Fitting a nanobody to a charged loop and an exposed sheet

A protein surface that mixes acids, arginines and aromatic rings is an awkward thing to grip. Its polar groups are comfortable in water, so a binder that covers them must offer new partners while also matching the shape of the nonpolar patches between them. That is the problem at this site on a DUF3850 domain-containing protein from Micromonosporaceae, where exposed strands lie beside charged loops.

The target sequence: MATFEIGDVIEVDDRDYRYGTGPLILRVTRIGQRQRAADGEWLDLEGLELRPDGTQIRQQPRPVSVRLGGVRLRPGGPHYRP

The starting nanobody: EVQLVESGGGLVQPGGSLRLSCAASGFSIYFNALSWVRQAPGKGLEWIGVIMWDGSTYYNPSLKSLVTISRDNSKNTLYLQMNSLRAEDTATYYCARQSGRRLLPGGLDFDIWGQGTTVTVSS

All structures and effects here come from comparing computed models, and none is measured. Each variant is built on the current lead, the best design so far, and judged against it. Residues are numbered sequentially along each chain, without an antibody scheme.

At the start, the nanobody's first binding loop, CDR1, lays Y30 and F31 on the target's strands. Binder A33 in CDR1, W53 in CDR2, and Q98 and G100 in CDR3 gather around Y19, a tyrosine in a target loop.

The first variant combines N32Y and Q98E, and it ranks far higher than the start. Binder N32 only grazes target R18 and Y19, whereas the tyrosine rests against R18 and D44 and hydrogen bonds to Q35 and D44. Binder E98 keeps a backbone hydrogen bond to target Y19 but gives up the packing there and the bond to R18. Elsewhere, binder G26 gains a backbone bond to target Q33, and binder R101 forms a salt bridge with target D39 while nearing R18. The broad ring at 32 plausibly fills space that asparagine leaves open, though the swaps are not separated. Both carry forward in the current lead.

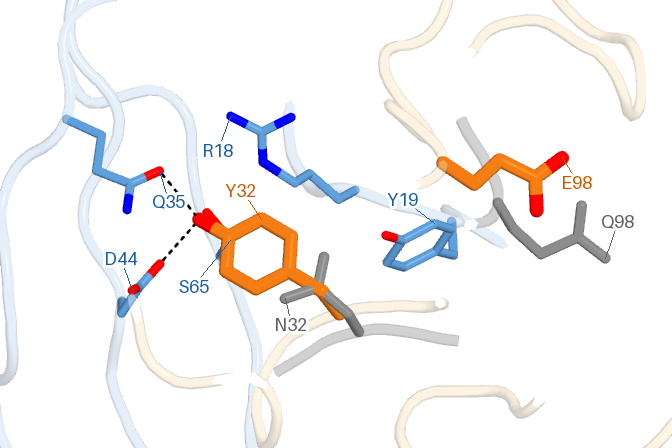
N32Y and Q98E near target R18, Y19, Q35 and D44, with old side chains gray, new ones orange and target residues blue. Only one of the repeated predictions is pictured each time, with dashes for its possible hydrogen bonds; the text counts only contacts that most of the models share.

With G26S, Y30F and W53R, predicted affinity is far lower. The variant has no reliable placement, so its contacts are unknown. In the lead, binder Y30 hydrogen bonds to target E46, which phenylalanine cannot do, and W53 lies against target Y19, R62 and P63. An arginine there might be repelled by R62.

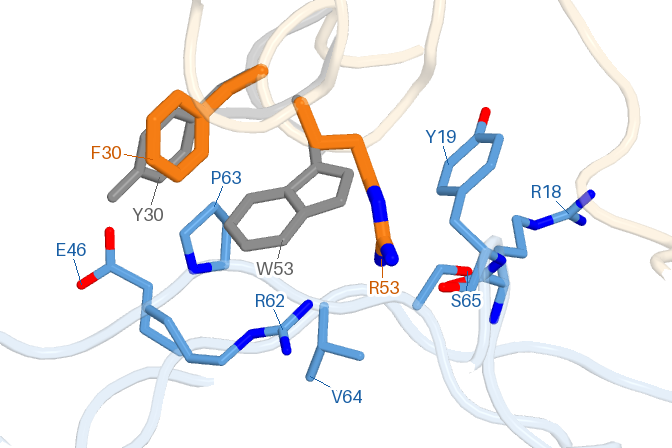
W53R and Y30F laid onto the earlier design's pose, near target Y19, E46, R62 and P63.

G26N, Y32F and R97S together rank far lower. Position 26 loses its backbone bond to target Q33. F32 stays against target R18 but leaves Q35 and D44, and binder W53 slips off target Y19. Serine at 97 removes a positive charge close to R18, yet any relief this brings does not rescue the combination.

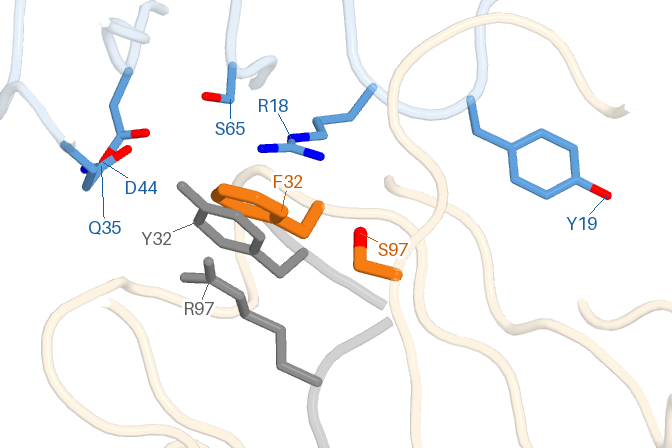
Y32F and R97S beside target R18, Y19, Q35 and D44.

The swaps Y32N, S99A and R102G are expected to hurt. Asparagine at 32 again merely brushes the target loop, and glycine at 102 gives up the arginine's contact with target R15. A salt bridge from binder D111 to target R18 also disappears. A99 retains the hydrogen bond to R18, as is reasonable for a bond made through the backbone.

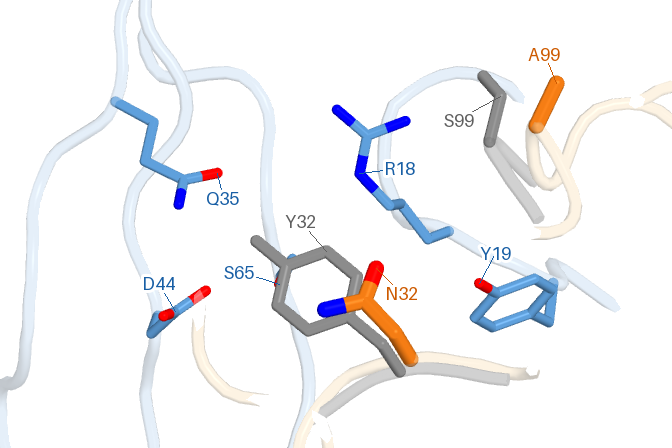
Y32N and S99A with target R18, Y19, Q35 and D44.

Pairing Y30I with R102N gives much lower predicted affinity. Binder Y30 lies across target E46 and P63 and hydrogen bonds to the glutamate, while the shorter, nonpolar isoleucine keeps only P63. N102 loses hold of target R15, and binder W53 comes away from P63. Hydrophobic bulk alone may be too little at 30, although the second swap could contribute.

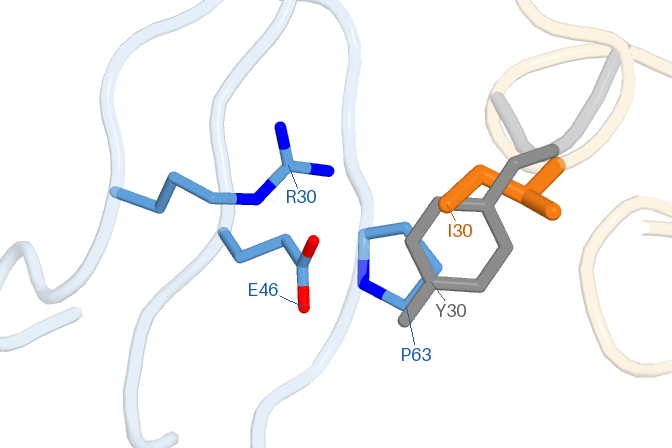
Y30I next to target R30, E46 and P63.

A variant carrying Y32N, S99A and L104I ranks lower. The contacts of the ring at 32 vanish, and this time A99 loses its bond to target R18 as well. Binder R101 finds target R15, but the main-chain pairing of binder G100 with target Y19 breaks. Neither leucine nor isoleucine at 104 holds a steady contact.

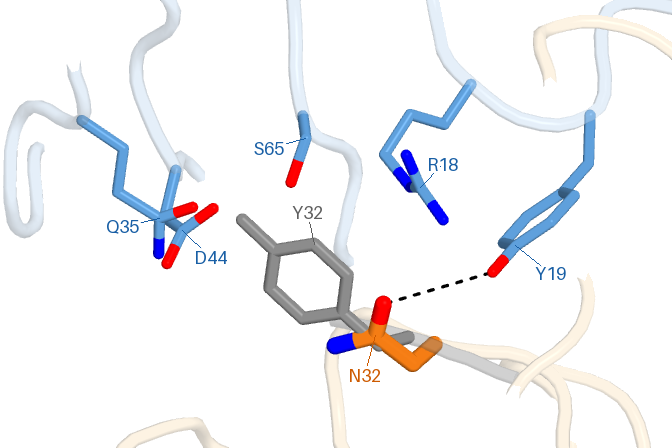
Y32N among target R18, Y19, Q35, D44 and S65.

A33D with R97N is expected to hurt greatly. No trustworthy pose emerges, which leaves only the old contacts to reason from. Binder A33 sits against target Y19 and bonds to it through the backbone, so an aspartate might bury a charge where a methyl group fits. The part played by removing binder R97 from beside target R18 is unclear.

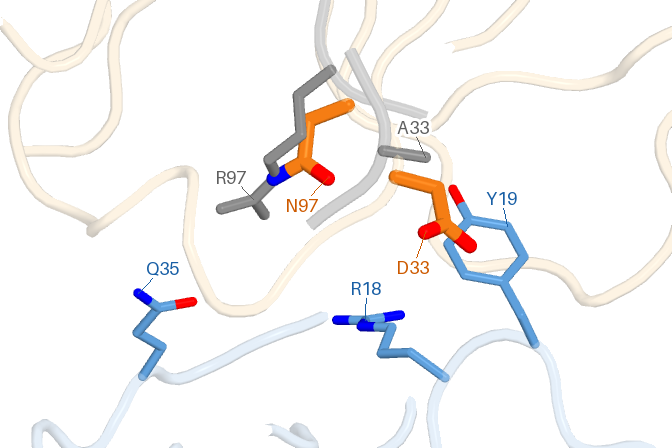
A33D and R97N near target R18, Y19 and Q35.

Predicted affinity is lower for Y32N plus E98M. Methionine restores what the original glutamine does, lying against target Y19 and making backbone bonds to R18 and Y19, and N32 manages a hydrogen bond to R18. These gains apparently fail to cover the loss of the ring at 32, the bond from binder G26 and the salt bridge from binder D111.

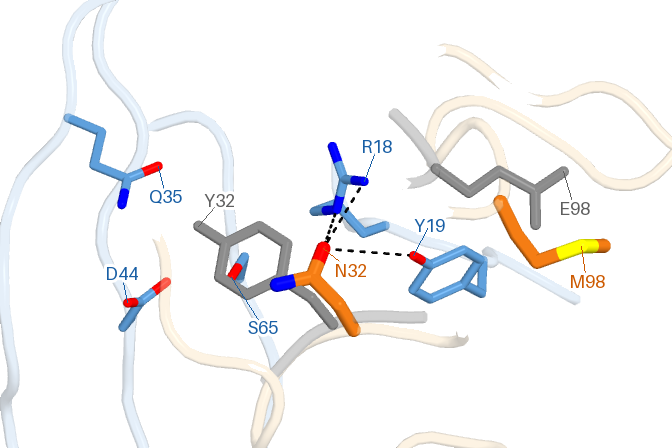
Y32N and E98M alongside target R18, Y19, Q35 and D44.

Introducing Y30K and R101Y sends the design far lower in rank. Lysine forms a salt bridge with target E46 and still touches P63, but it also brings its charge close to the target's R30. Tyrosine at 101 forfeits the arginine's salt bridge with target D39 and its packing against W42. An acid on the target can be a less inviting partner than it looks when an arginine sits next door.

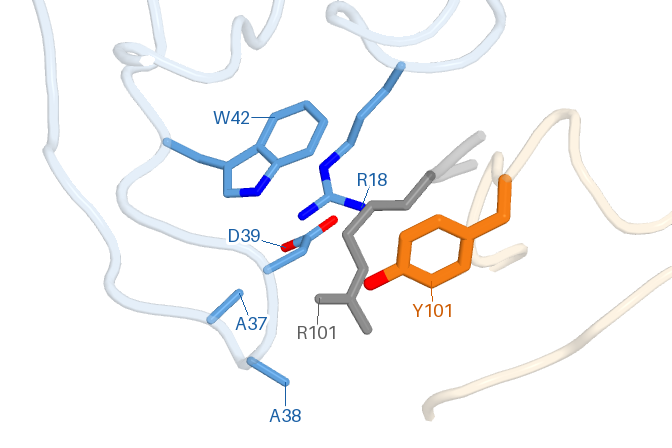
R101Y facing target R18, A37, A38, D39 and W42.

Y32R, S99F and R101N lower the predicted affinity. Binder R32 hydrogen bonds to target Y19 but presses a positive charge against R18, while F99 loses the backbone bond to R18. N101 trades target D39 and W42 for R15, Y19 and G20, and the D111 salt bridge from the binder is lost. New hydrogen bonds need not repay the interactions they displace.

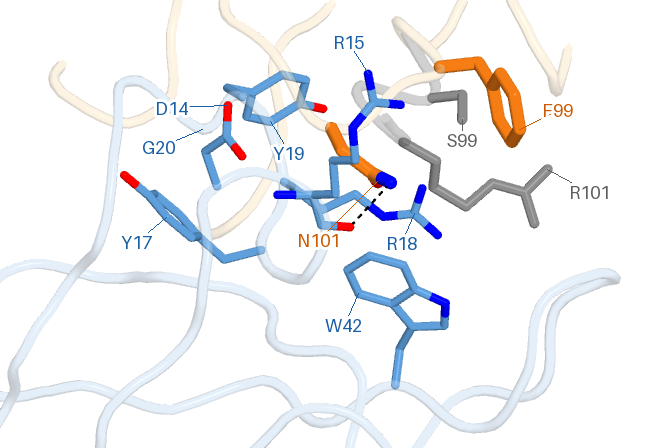
R101N and S99F by target R15, R18, Y19, G20 and W42.

The combination of G26H, Y30L and E98F ranks far lower. H26 preserves the backbone bond to target Q33, and F98 keeps its own to Y19 while adding packing. Leucine at 30, like isoleucine, reaches target P63 but misses E46. CDR3 also rearranges, with binder G100 releasing Y19 and R101 bonding to target R15 and G20, so the damage may come from either loop.

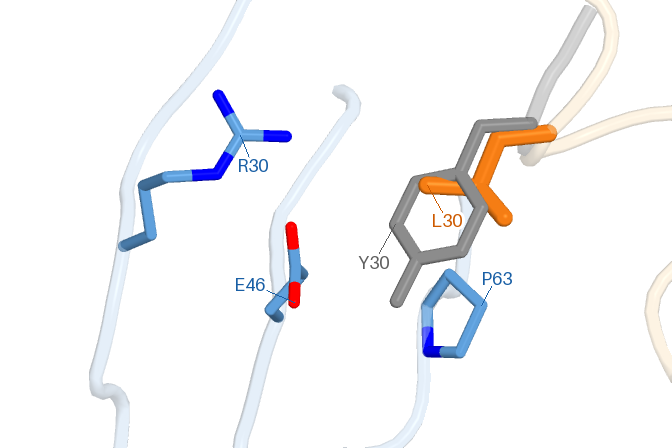
Y30L with target R30, E46 and P63.

Y30R and Y32S are expected to hurt badly. The binder's new arginine pairs with target E46 but, like lysine, approaches the target's own R30. Serine at 32 is much smaller than the ring it replaces and only skims target Y19. Binder G26, R101 and D111 lose contacts with target Q33, W42 and R18, respectively.

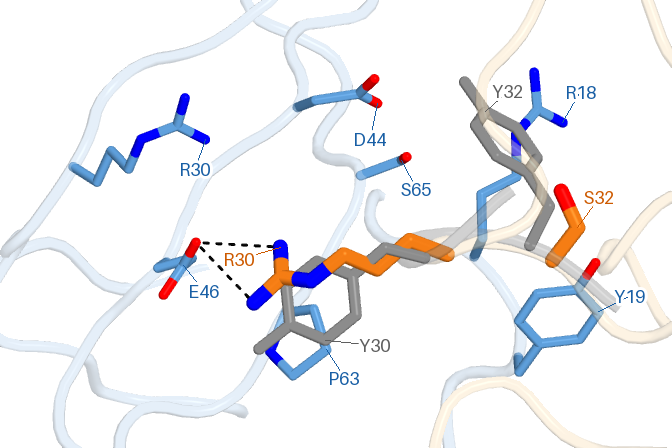
Binder swaps Y30R and Y32S near target R18, R30, D44 and E46.

For F31M, E98S and R101V, predicted affinity is far lower, and the pose is too uncertain to read. In the lead, binder F31 covers target D44, L45, P63 and V64. A flexible methionine may match that stretch of sheet less well than a flat ring, and valine at 101 cannot form a salt bridge with target D39. The variant does not distinguish these possibilities from an effect at 98.

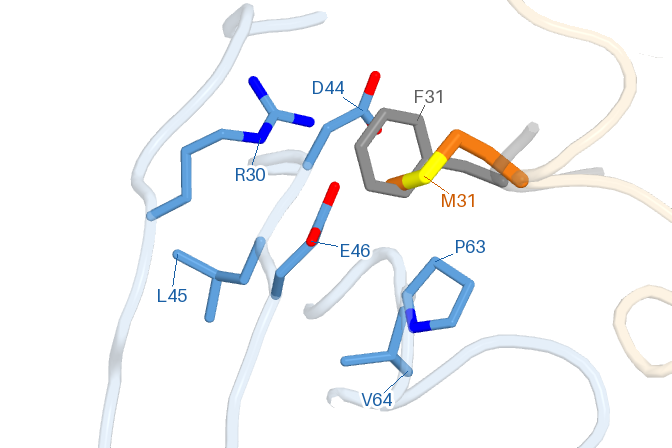
F31M over target D44, L45, P63 and V64.

G26Y, Y30R and Y32R rank far lower as a set. Position 26 moves its backbone bond from target Q33 to Q35. Each new arginine finds a partner, target E46 for position 30 and Y19 for position 32, but each also lands near a target arginine, and binder R101 loses its bridge to D39. This suggests that the surface under CDR1 is a poor home for added positive charge.

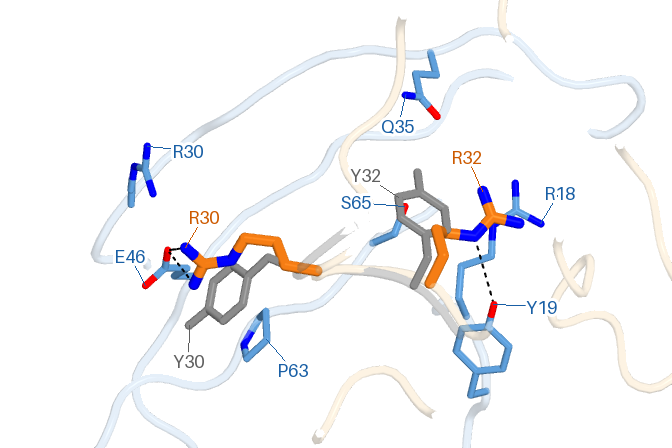
Binder swaps Y32R and Y30R beside target R18, Y19, R30 and E46.

With Y32N, L103I and L104I, the design ranks far lower. I103 picks up contact with target Y19, while I104 makes nothing steady. Losing the ring again leaves position 32 only loosely engaged, and the backbone bonds from binder G26 and S99 go too. The contacts do not clearly explain why this drop exceeds those of the other Y32N variants.

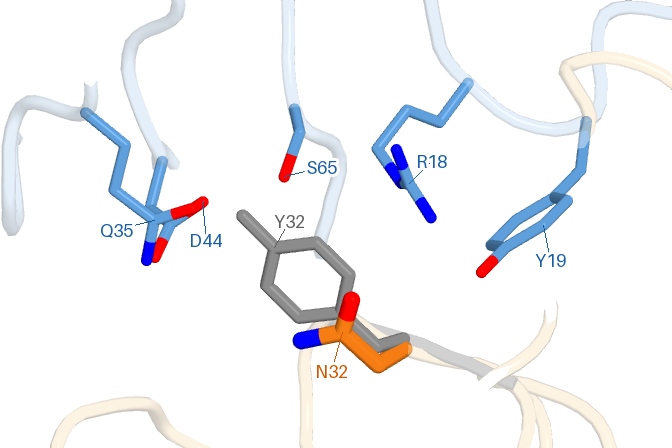
Y32N set against target R18, Y19, Q35 and D44.

S56T, L104A and G106D are expected to help. None of the old residues has a steady target contact, and T56 in CDR2 still has none. In CDR3, however, D106 now rests on target A38 and A104 lightly meets D39. Their unchanged neighbours join in, with binder P105 settling on target A38 and D39 and binder L103 on R15. D106 forms no salt bridge with the target, so a likelier explanation is that trimming a leucine and replacing a flexible glycine lets the loop lie closer. All three swaps pass into the current lead.

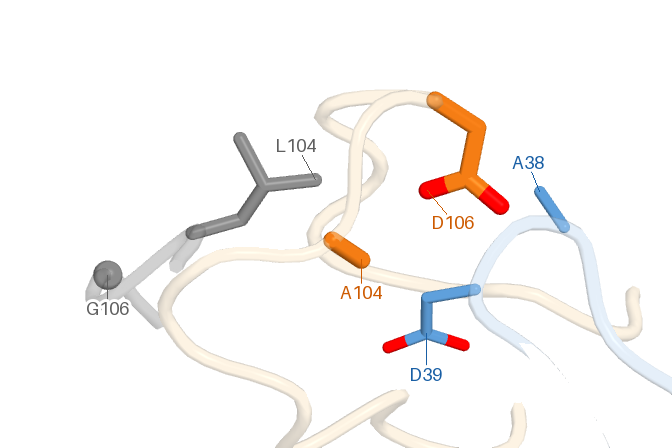
G106D and L104A near target A38 and D39, with the old binder laid onto the new pose.

On this new background, Y32F and P105S leave predicted affinity about the same, and the lead stands. F32 keeps the ring against target R18 but loses Q35 and D44. S105 lets go of target A38 and D39 and binder L103 leaves R15, while binder F31 gains contact with V64. The tyrosine's hydrogen bonds thus look dispensable here. The large drop in the earlier Y32F variant may reflect its companion swaps or its different background.

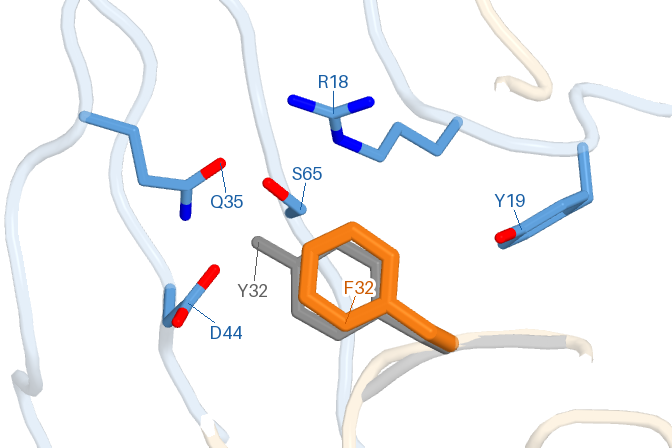
Y32F in the company of target R18, Y19, Q35 and D44.

F31H, R101Y and P105R rank far lower, with no dependable pose. Histidine puts a more polar ring where binder F31 covers target D44, L45 and P63. The replaced R101 lies along target R18, A37, D39 and W42 and pairs with the charge of D39, and the replaced proline rests on A38 and D39. Any of these disruptions could matter.

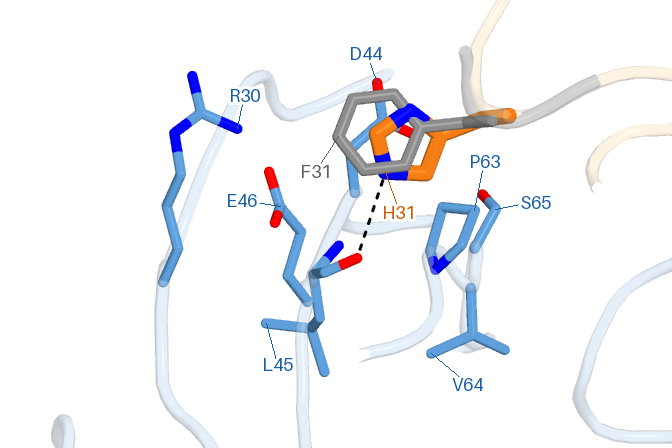
F31H above target D44, L45, P63 and V64.

The best design overall carries N32Y, S56T, Q98E, L104A and G106D. Its predicted affinity is far higher than that of the start, and its interface is modelled with confidence.

The final sequence: EVQLVESGGGLVQPGGSLRLSCAASGFSIYFYALSWVRQAPGKGLEWIGVIMWDGTTYYNPSLKSLVTISRDNSKNTLYLQMNSLRAEDTATYYCARESGRRLAPDGLDFDIWGQGTTVTVSS

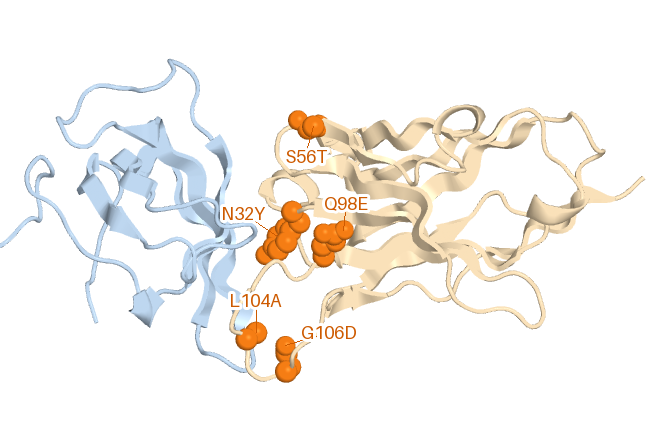
The whole final complex, with the target pale blue, the binder pale orange and side chains that differ from the start as orange spheres.

The predictions favor a row of aromatic side chains in CDR1, though every variant changes several residues and each preference is therefore an inference. Binder position 30 does best with tyrosine, which both covers target P63 and hydrogen bonds to E46. Position 31 suits phenylalanine against the sheet. Position 32 wants a ring against target R18, and its hydroxyl appears optional in the final background.

Around target Y19, the favored arrangement is a small A33, packing from M52 and W53, and backbone hydrogen bonds from binder residues 98 to 100 to the R18 and Y19 stretch. Charge is best placed in CDR3, where binder R101, R102 and D111 pair with target D39, D14 and R18, respectively, and where A104 and D106 accompany a closer fit to target A38 and D39.

The models argue against positive or aliphatic side chains at 30, small polar residues or arginine at 32, and, less certainly, an acid at 33 or the replacement of F31, W53 or R101. On this crowded surface, a new salt bridge or hydrogen bond should be weighed against the neighbouring charges and the ring contact given up to make it.